# Side-chain swaps in a minibinder against a Mesorhizobium DUF4279 domain-containing protein

The starting design was a 71-residue, three-helix minibinder that lay across the strands and loops of a DUF4279 domain-containing protein from Mesorhizobium. All structures and binding effects described here were computed, not measured.

Target sequence: MSPRPSLRFFGDTLDPQEISRQLACAPTTAERKGDLMGPKRNIIARTGGWKLSFVEGQGDQLDRQISRLLAATVASSEVWKHLTQAFEADVFCGVWLDEPMQGLSLEPATLAELGLRGLRLELDIYYSDPTDPEE

Starting binder sequence: GEAKRLIRKLKFLAFYVIVNAKDEEVRKTAEEAMNVADVRAHSKEDIEGSKQVIDDLGELIDIAYELLKKV

Backbone model:
């Protein structure tokens, strides 16, 4: 199962077009606070959001997926600092463990890419499967 | 509280569908549902007392369970 990280920004004053302009990148999904959202477009957005999810190519490790995700953006370190100070920002990924004891590592270069941009790494780590009849 | 619990459940179900679905429409629907959970988790508003928030999350969880049948 390939990881599928996403770059995310949230905030009440978030302007999706401005985020896209500053990162030279179109989002997968984005909304202003107050927009209608959801599969039926019937739910009011309680804050603004900008999310880029990237699965092009089968990155078998999270490191490569994060690097590809960030490489889809083009911005100076000053732009990154401004954005990550102005908005809640992270790289998010859910990780399903194949075995009860399984490790995850990130290379120093990947950690530097995140740190230089001011991005937190947010992981949700799961072992069970939602189709598992036990739960 | 309840809203926070439902957000975690919705994220879990939706993300599983996003990663495992072969059908683009199924994946896109799950992404839309996940996006609601994300936006609500990062709102500064107090969502725990809102019946509308709770009801919306429940509807999305039901949708996610239907999508799981198609994974």
């Amino acid at each position: 199962m390939s990881p599928r990280p996403s770059l995310r920004f949230f905030g009440d004053t978030l302007d999706p077009q401005e985020i896209s302009r500053q990162l030279a990148c179109a989002p997968t999904t984005a909304e202003r606070k107050g927009d209608l959202m959801g599969p039926k477009r019937n739910i009011i957005a309680r804050t603004g959001g900008w999310k880029l999810s990237f699965v092009e190519g089968q990155g078998d490790q999270l490191d490569r997926q994060i690097s590809r995700l960030l490489a889809a953006t083009v911005a100076s370190s000053e732009v990154w600092k401004h954005l990550t100070q102005a908005f809640e920002a992270d790289v998010f990924c859910g990780v399903w463990l194949d075995e009860p004891m399984q490790g995850l590592s990130l290379e120093p270069a990947t950690l530097a890419e995140l740190g230089l941009r001011g991005l937190r790494l947010e992981l949700d780590i799961y072992y069970s499967d939602p189709t598992d009849p036990e739960e | 509280g309840e809203a926070k619990r439902l957000i975690r459940k919705l994220k879990f179900l939706a993300f599983y569908v996003i990663v495992n679905a072969k059908d683009e429409e199924v994946r896109k629907t799950a992404e839309e549902a996940m996006n609601v959970a994300d936006v609500r988790a990062h709102s500064k508003e107090d969502i725990e007392g809102s019946k509308q928030v709770i009801d919306d999350l429940g509807e999305l969880i039901d949708i996610a369970y239907e999508l799981l049948k198609k994974v």

Binder helix 1 gathered F12, F15 and Y16 around target W96. Helix 2 set V36 and V39 against target M37 and paired D38 with target R8 and K51. The following loop met target R46, while helix 3 rested on target P39 and I43.

## Trial 1: M34L and E45K

Together, M34L and E45K pushed predicted binding downward, and the starting design was retained. Leucine lost the contact that binder M34 had made with target F92. Lysine gave up binder E45's salt bridge to target R46, replacing a complementary charge with a like one. Either loss could have contributed.

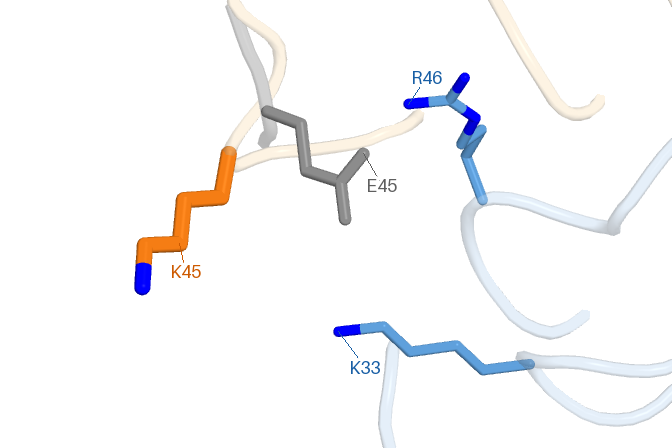
E45K near target K33 and R46, with the old side chain gray, the new one orange and target residues blue. These views use one predicted model apiece and draw its polar contacts as dashes; some don't hold up in repeat predictions, and the text doesn't count them.

## Trial 2: M34F and S43A

Carrying M34F and S43A, the modelled complex appeared more stable, and this became the best design so far. Binder F34 kept the contact with target F92. Binder A43 still leaned on target R46 but lacked serine's hydrogen bond to its backbone, while binder R40 gained one to the backbone of target I44. Aromatic packing or having one less hydroxyl to desolvate may have helped, but neither swap was tested alone.

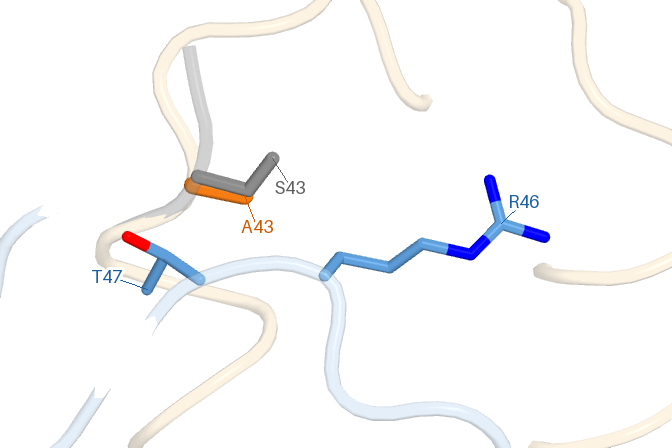
S43A beside target R46 and T47.

## Trial 3: R40F

The predicted verdict on R40F was improved binding, and the swap was carried forward. Binder R40 had hydrogen-bonded to the backbone of target I44 but held a positive charge near target R46. Phenylalanine lay against target I43 and R46, and binder V53 also reached R46. Exchanging repulsion for nonpolar contact probably outweighed the lost bond.

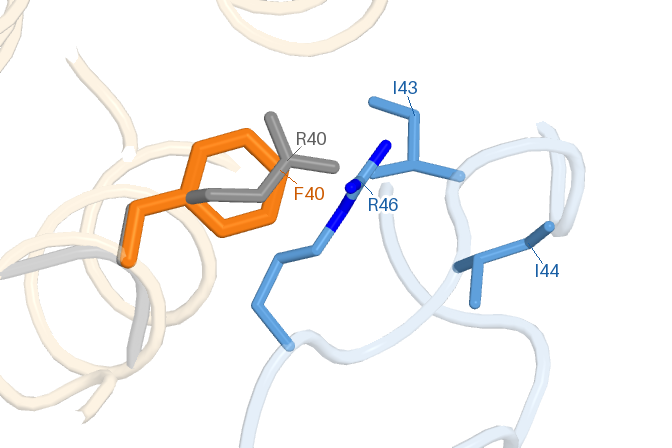
R40F among target I43, I44 and R46.

## Trial 4: K11L and V36K

The variant with K11L and V36K had far lower computed affinity than the best design so far and was dropped. Leucine removed binder K11's salt bridge to target D124. Binder K36 touched target M37 and G38 but lost valine's contact with I43, and binder T29 and E32 separated from target P39. Both the broken ion pair and a long, charged residue in a nonpolar site were plausible causes.

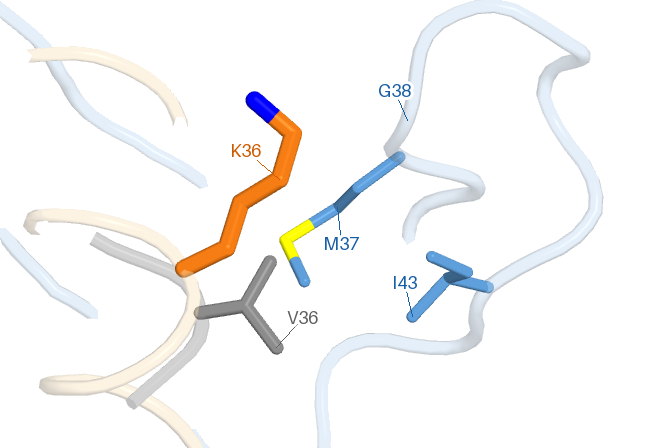
V36K with target M37, G38 and I43.

## Trial 5: K9F

With K9F, the binder was expected to bind about as tightly, and the swap was not kept. Neither side chain engaged the target consistently, suggesting that the ring had nothing to cover. Binder F12 and Y16 lost contact with target P130 at no evident cost.

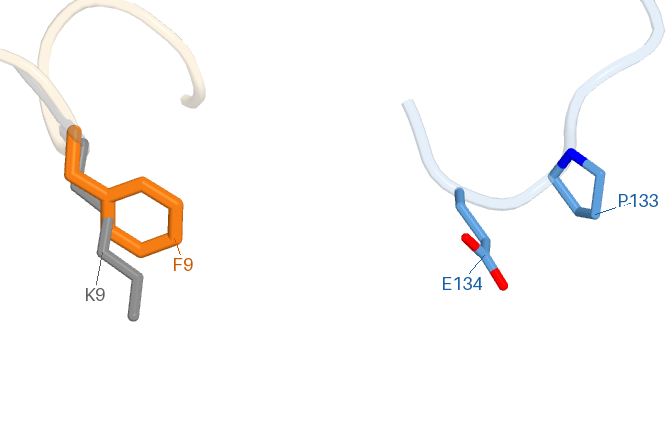
K9F shown with target P133 and E134.

## Trial 6: H42F and E59D

Introduced together, H42F and E59D left predicted affinity essentially conserved, and neither was adopted. Binder F42 extended histidine's contact with target F10 to R8 and E88. The shorter binder D59 lost glutamate's salt bridge to target K40 and hydrogen bond to N42. These changes may have cancelled, or both may have mattered little.

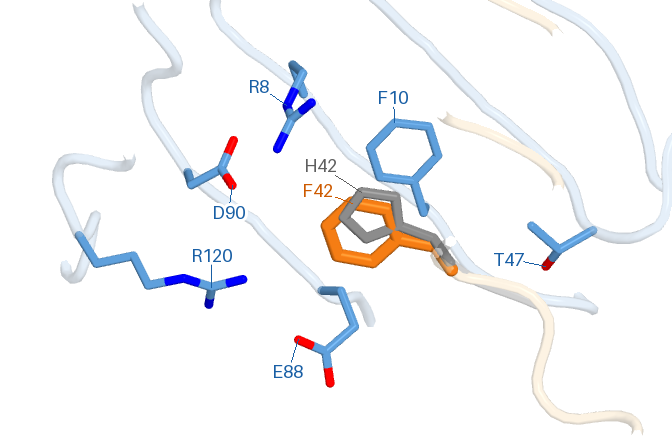
H42F near target R8, F10 and E88.

## Trial 7: N35Y

N35Y moved predicted binding essentially nowhere, so asparagine stayed. Binder N35 had hydrogen-bonded to target E31 and K51. Tyrosine kept the E31 bond and spread over target F10, T29, M37 and K51, while binder D38 lost contact with F10. The broader footprint perhaps only repaid what it displaced.

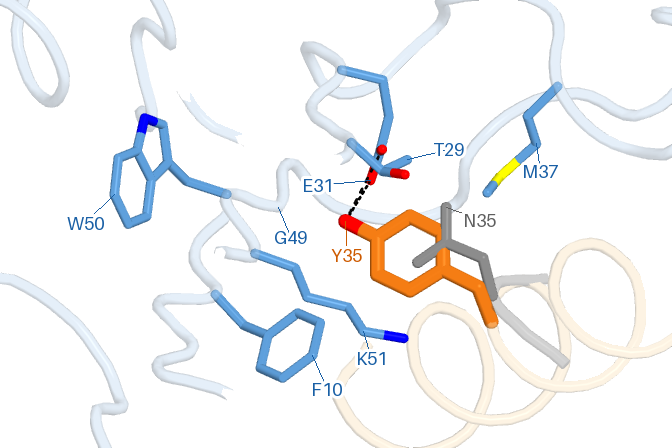
N35Y among target F10, T29, E31, M37 and K51.

## Trial 8: E32N and S50D

With E32N and S50D, the modelled complex appeared about as stable as with the best design so far, which stood. Binder N32 stayed against target G38 and P39 but lost the salt bridge to R41. Binder D50 formed one with target R46, which serine had only grazed. One ion pair may have substituted for the other.

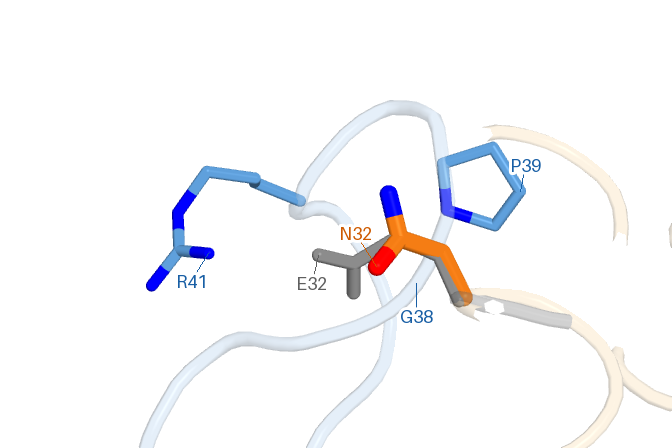
E32N beside target G38, P39 and R41.

## Trial 9: D38S

For D38S, the computed verdict was roughly unchanged binding, and the swap was set aside. Serine kept contact with target F10 but surrendered salt bridges to target R8 and K51, while binder H42 gained a hydrogen bond to target E88. The bridges may have barely repaid the cost of desolvating aspartate.

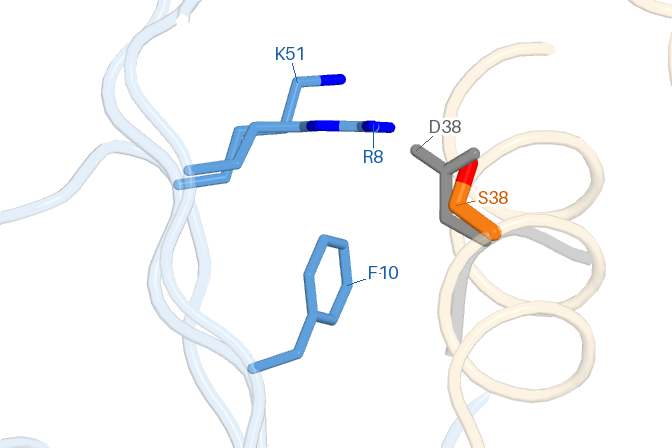
D38S with target R8, F10 and K51.

## Trial 10: E32R

Variant E32R had predicted affinity similar to the best design so far and did not replace it. Arginine preserved packing against target G38 and P39 without the salt bridge to R41. Tolerance of both asparagine and arginine suggested that charge mattered little here.

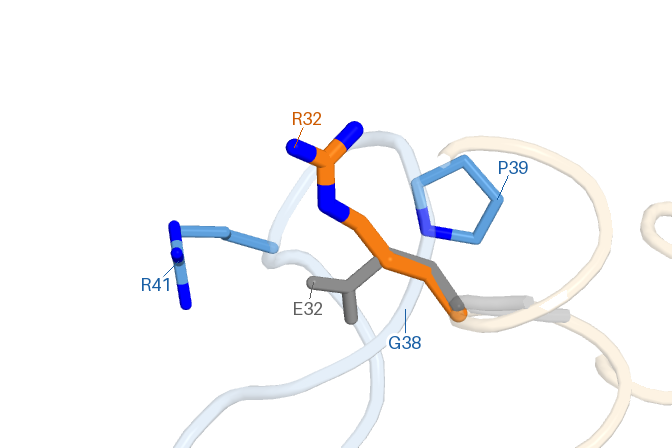
E32R near target G38, P39 and R41.

## Trial 11: F15Y

With F15Y, the binder was expected to hold about as tightly, and phenylalanine was retained. Tyrosine kept the ring's contacts with target G94, W96 and Y126, reached F92 and hydrogen-bonded to the G94 backbone. That bond possibly just replaced one the hydroxyl would have made with water.

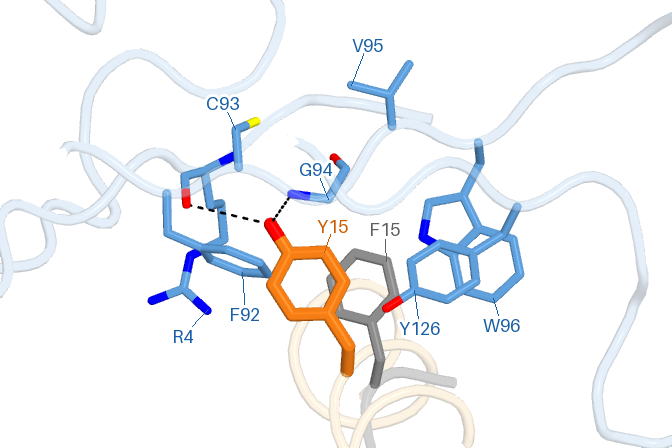
F15Y among target F92, G94, W96 and Y126.

## Trial 12: E59Q

Placed in the binder, E59Q largely conserved computed affinity and was not adopted. Glutamine maintained the hydrogen bond to target N42 but, being neutral, lost the salt bridge to target K40. That ion pair therefore seemed dispensable.

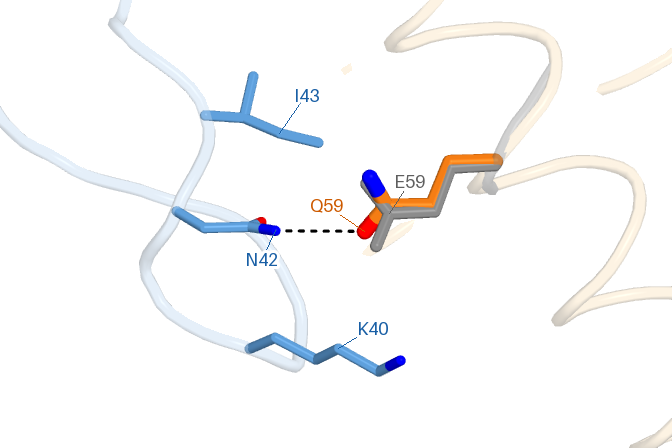
E59Q beside target K40, N42 and I43.

## Trial 13: K9W

K9W left predicted binding about where it was, so lysine stayed. Like lysine and phenylalanine, tryptophan found no lasting partner, although binder Y16 gained contact with target D129. Position 9 apparently lay outside the working interface.

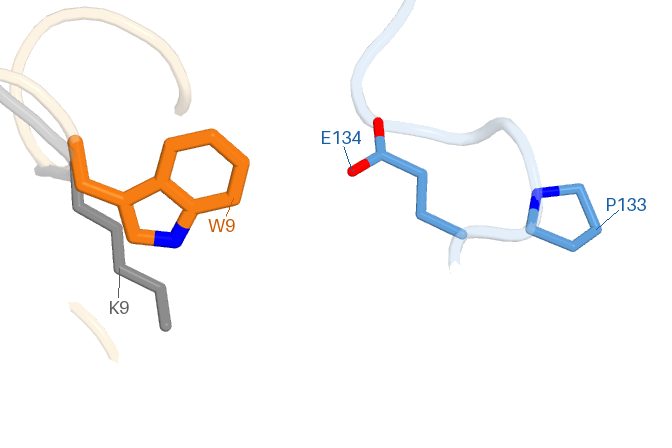
K9W shown with target P133 and E134.

## Trial 14: F34L

Carrying F34L, the modelled complex appeared about equally stable, and binder F34 remained. Leucine lost the contact with target F92 and only brushed K51. This tolerance hinted that E45K drove the loss in trial 1 and that S43A contributed in trial 2, although the backgrounds differed.

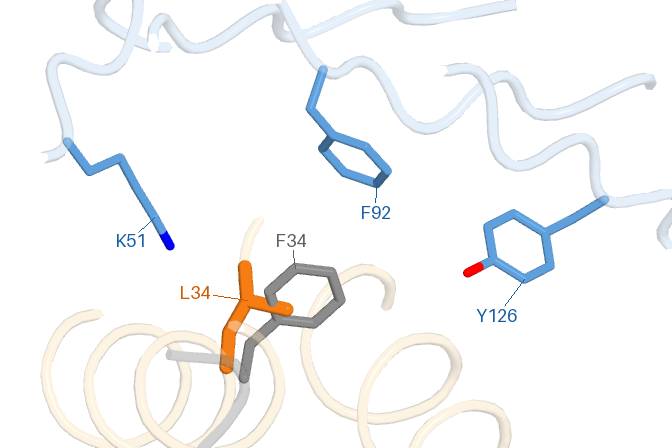
F34L with target K51, F92 and Y126.

## Trial 15: F12L and H42M

The prediction for F12L and H42M was essentially unchanged binding, and neither was kept. Binder L12 held target W96 and Y126 but released the loop residues S128, D129, P130 and P133. Binder M42 kept target F10 and added E88. The loop contacts may have been minor, unless methionine compensated.

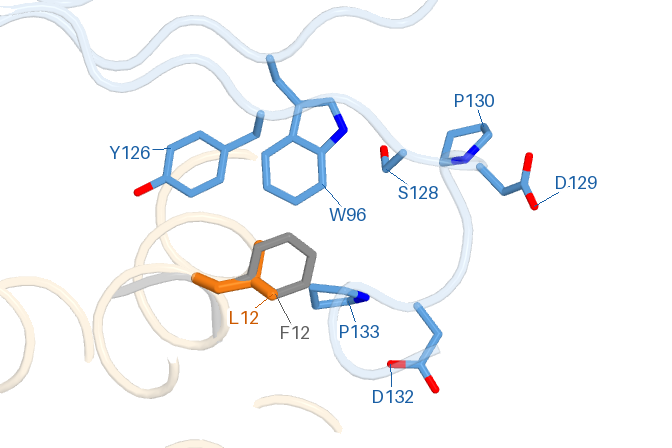
F12L near target W96, Y126, S128, D129, P130 and P133.

## Trial 16: V36W and V53E

The variant with V36W and V53E had far lower predicted affinity and was discarded. Binder E53 touched target R46 as valine had, without forming a salt bridge. Binder W36 kept target M37 but traded I43 for G38 and P39, while binder T29 and E32 lost their packing on that loop. The resemblance to trial 4 suggested crowding by larger residues at position 36, though neither trial isolated this.

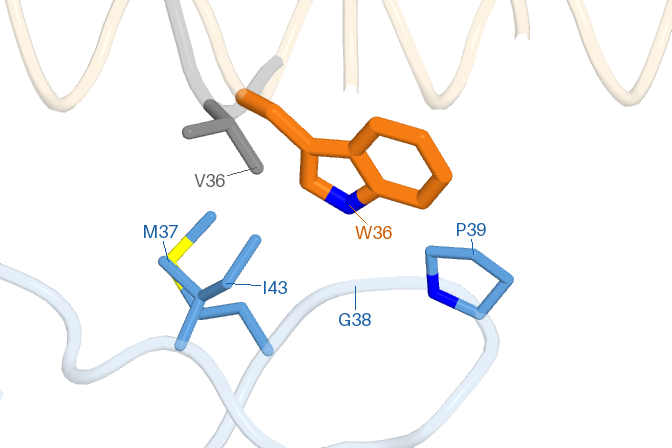
V36W among target M37, G38, P39 and I43.

## What the predictions favor

The best design overall came from trial 3 and carried M34F, S43A and R40F. It was predicted to bind far better than the start, with a confidently modelled interface.

Final binder sequence: GEAKRLIRKLKFLAFYVIVNAKDEEVRKTAEEAFNVADVFAHAKEDIEGSKQVIDDLGELIDIAYELLKKV

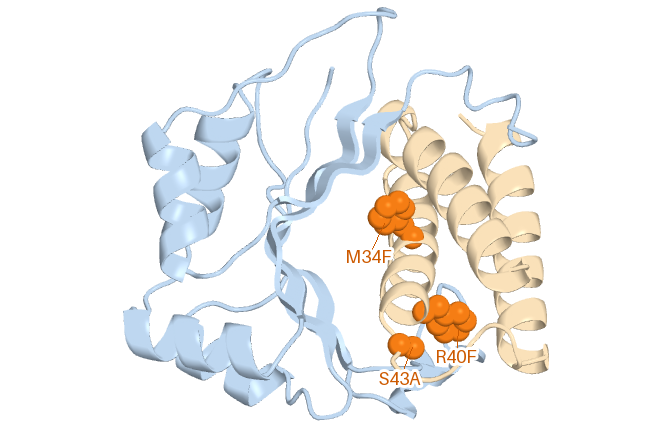
The final complex, with the target pale blue, the binder pale orange and side chains differing from the start as orange spheres.

The predictions favored nonpolar binder residues around target I43 and R46, most clearly phenylalanine at position 40, with alanine at 43 and phenylalanine at 34 supported as a pair. Binder positions 12, 15 and 16 supplied hydrophobic cover for target W96, and compact valines at 36 and 39 fitted against target M37.

Paired swaps gave tentative reasons to preserve binder K11 opposite target D124 and binder E45 opposite target R46. Salt bridges from binder positions 32, 38 and 59 were individually dispensable, and rings at 9 or 35 added no clear benefit. The features to avoid appeared to be positive charge near target R46 and long or bulky side chains at binder position 36.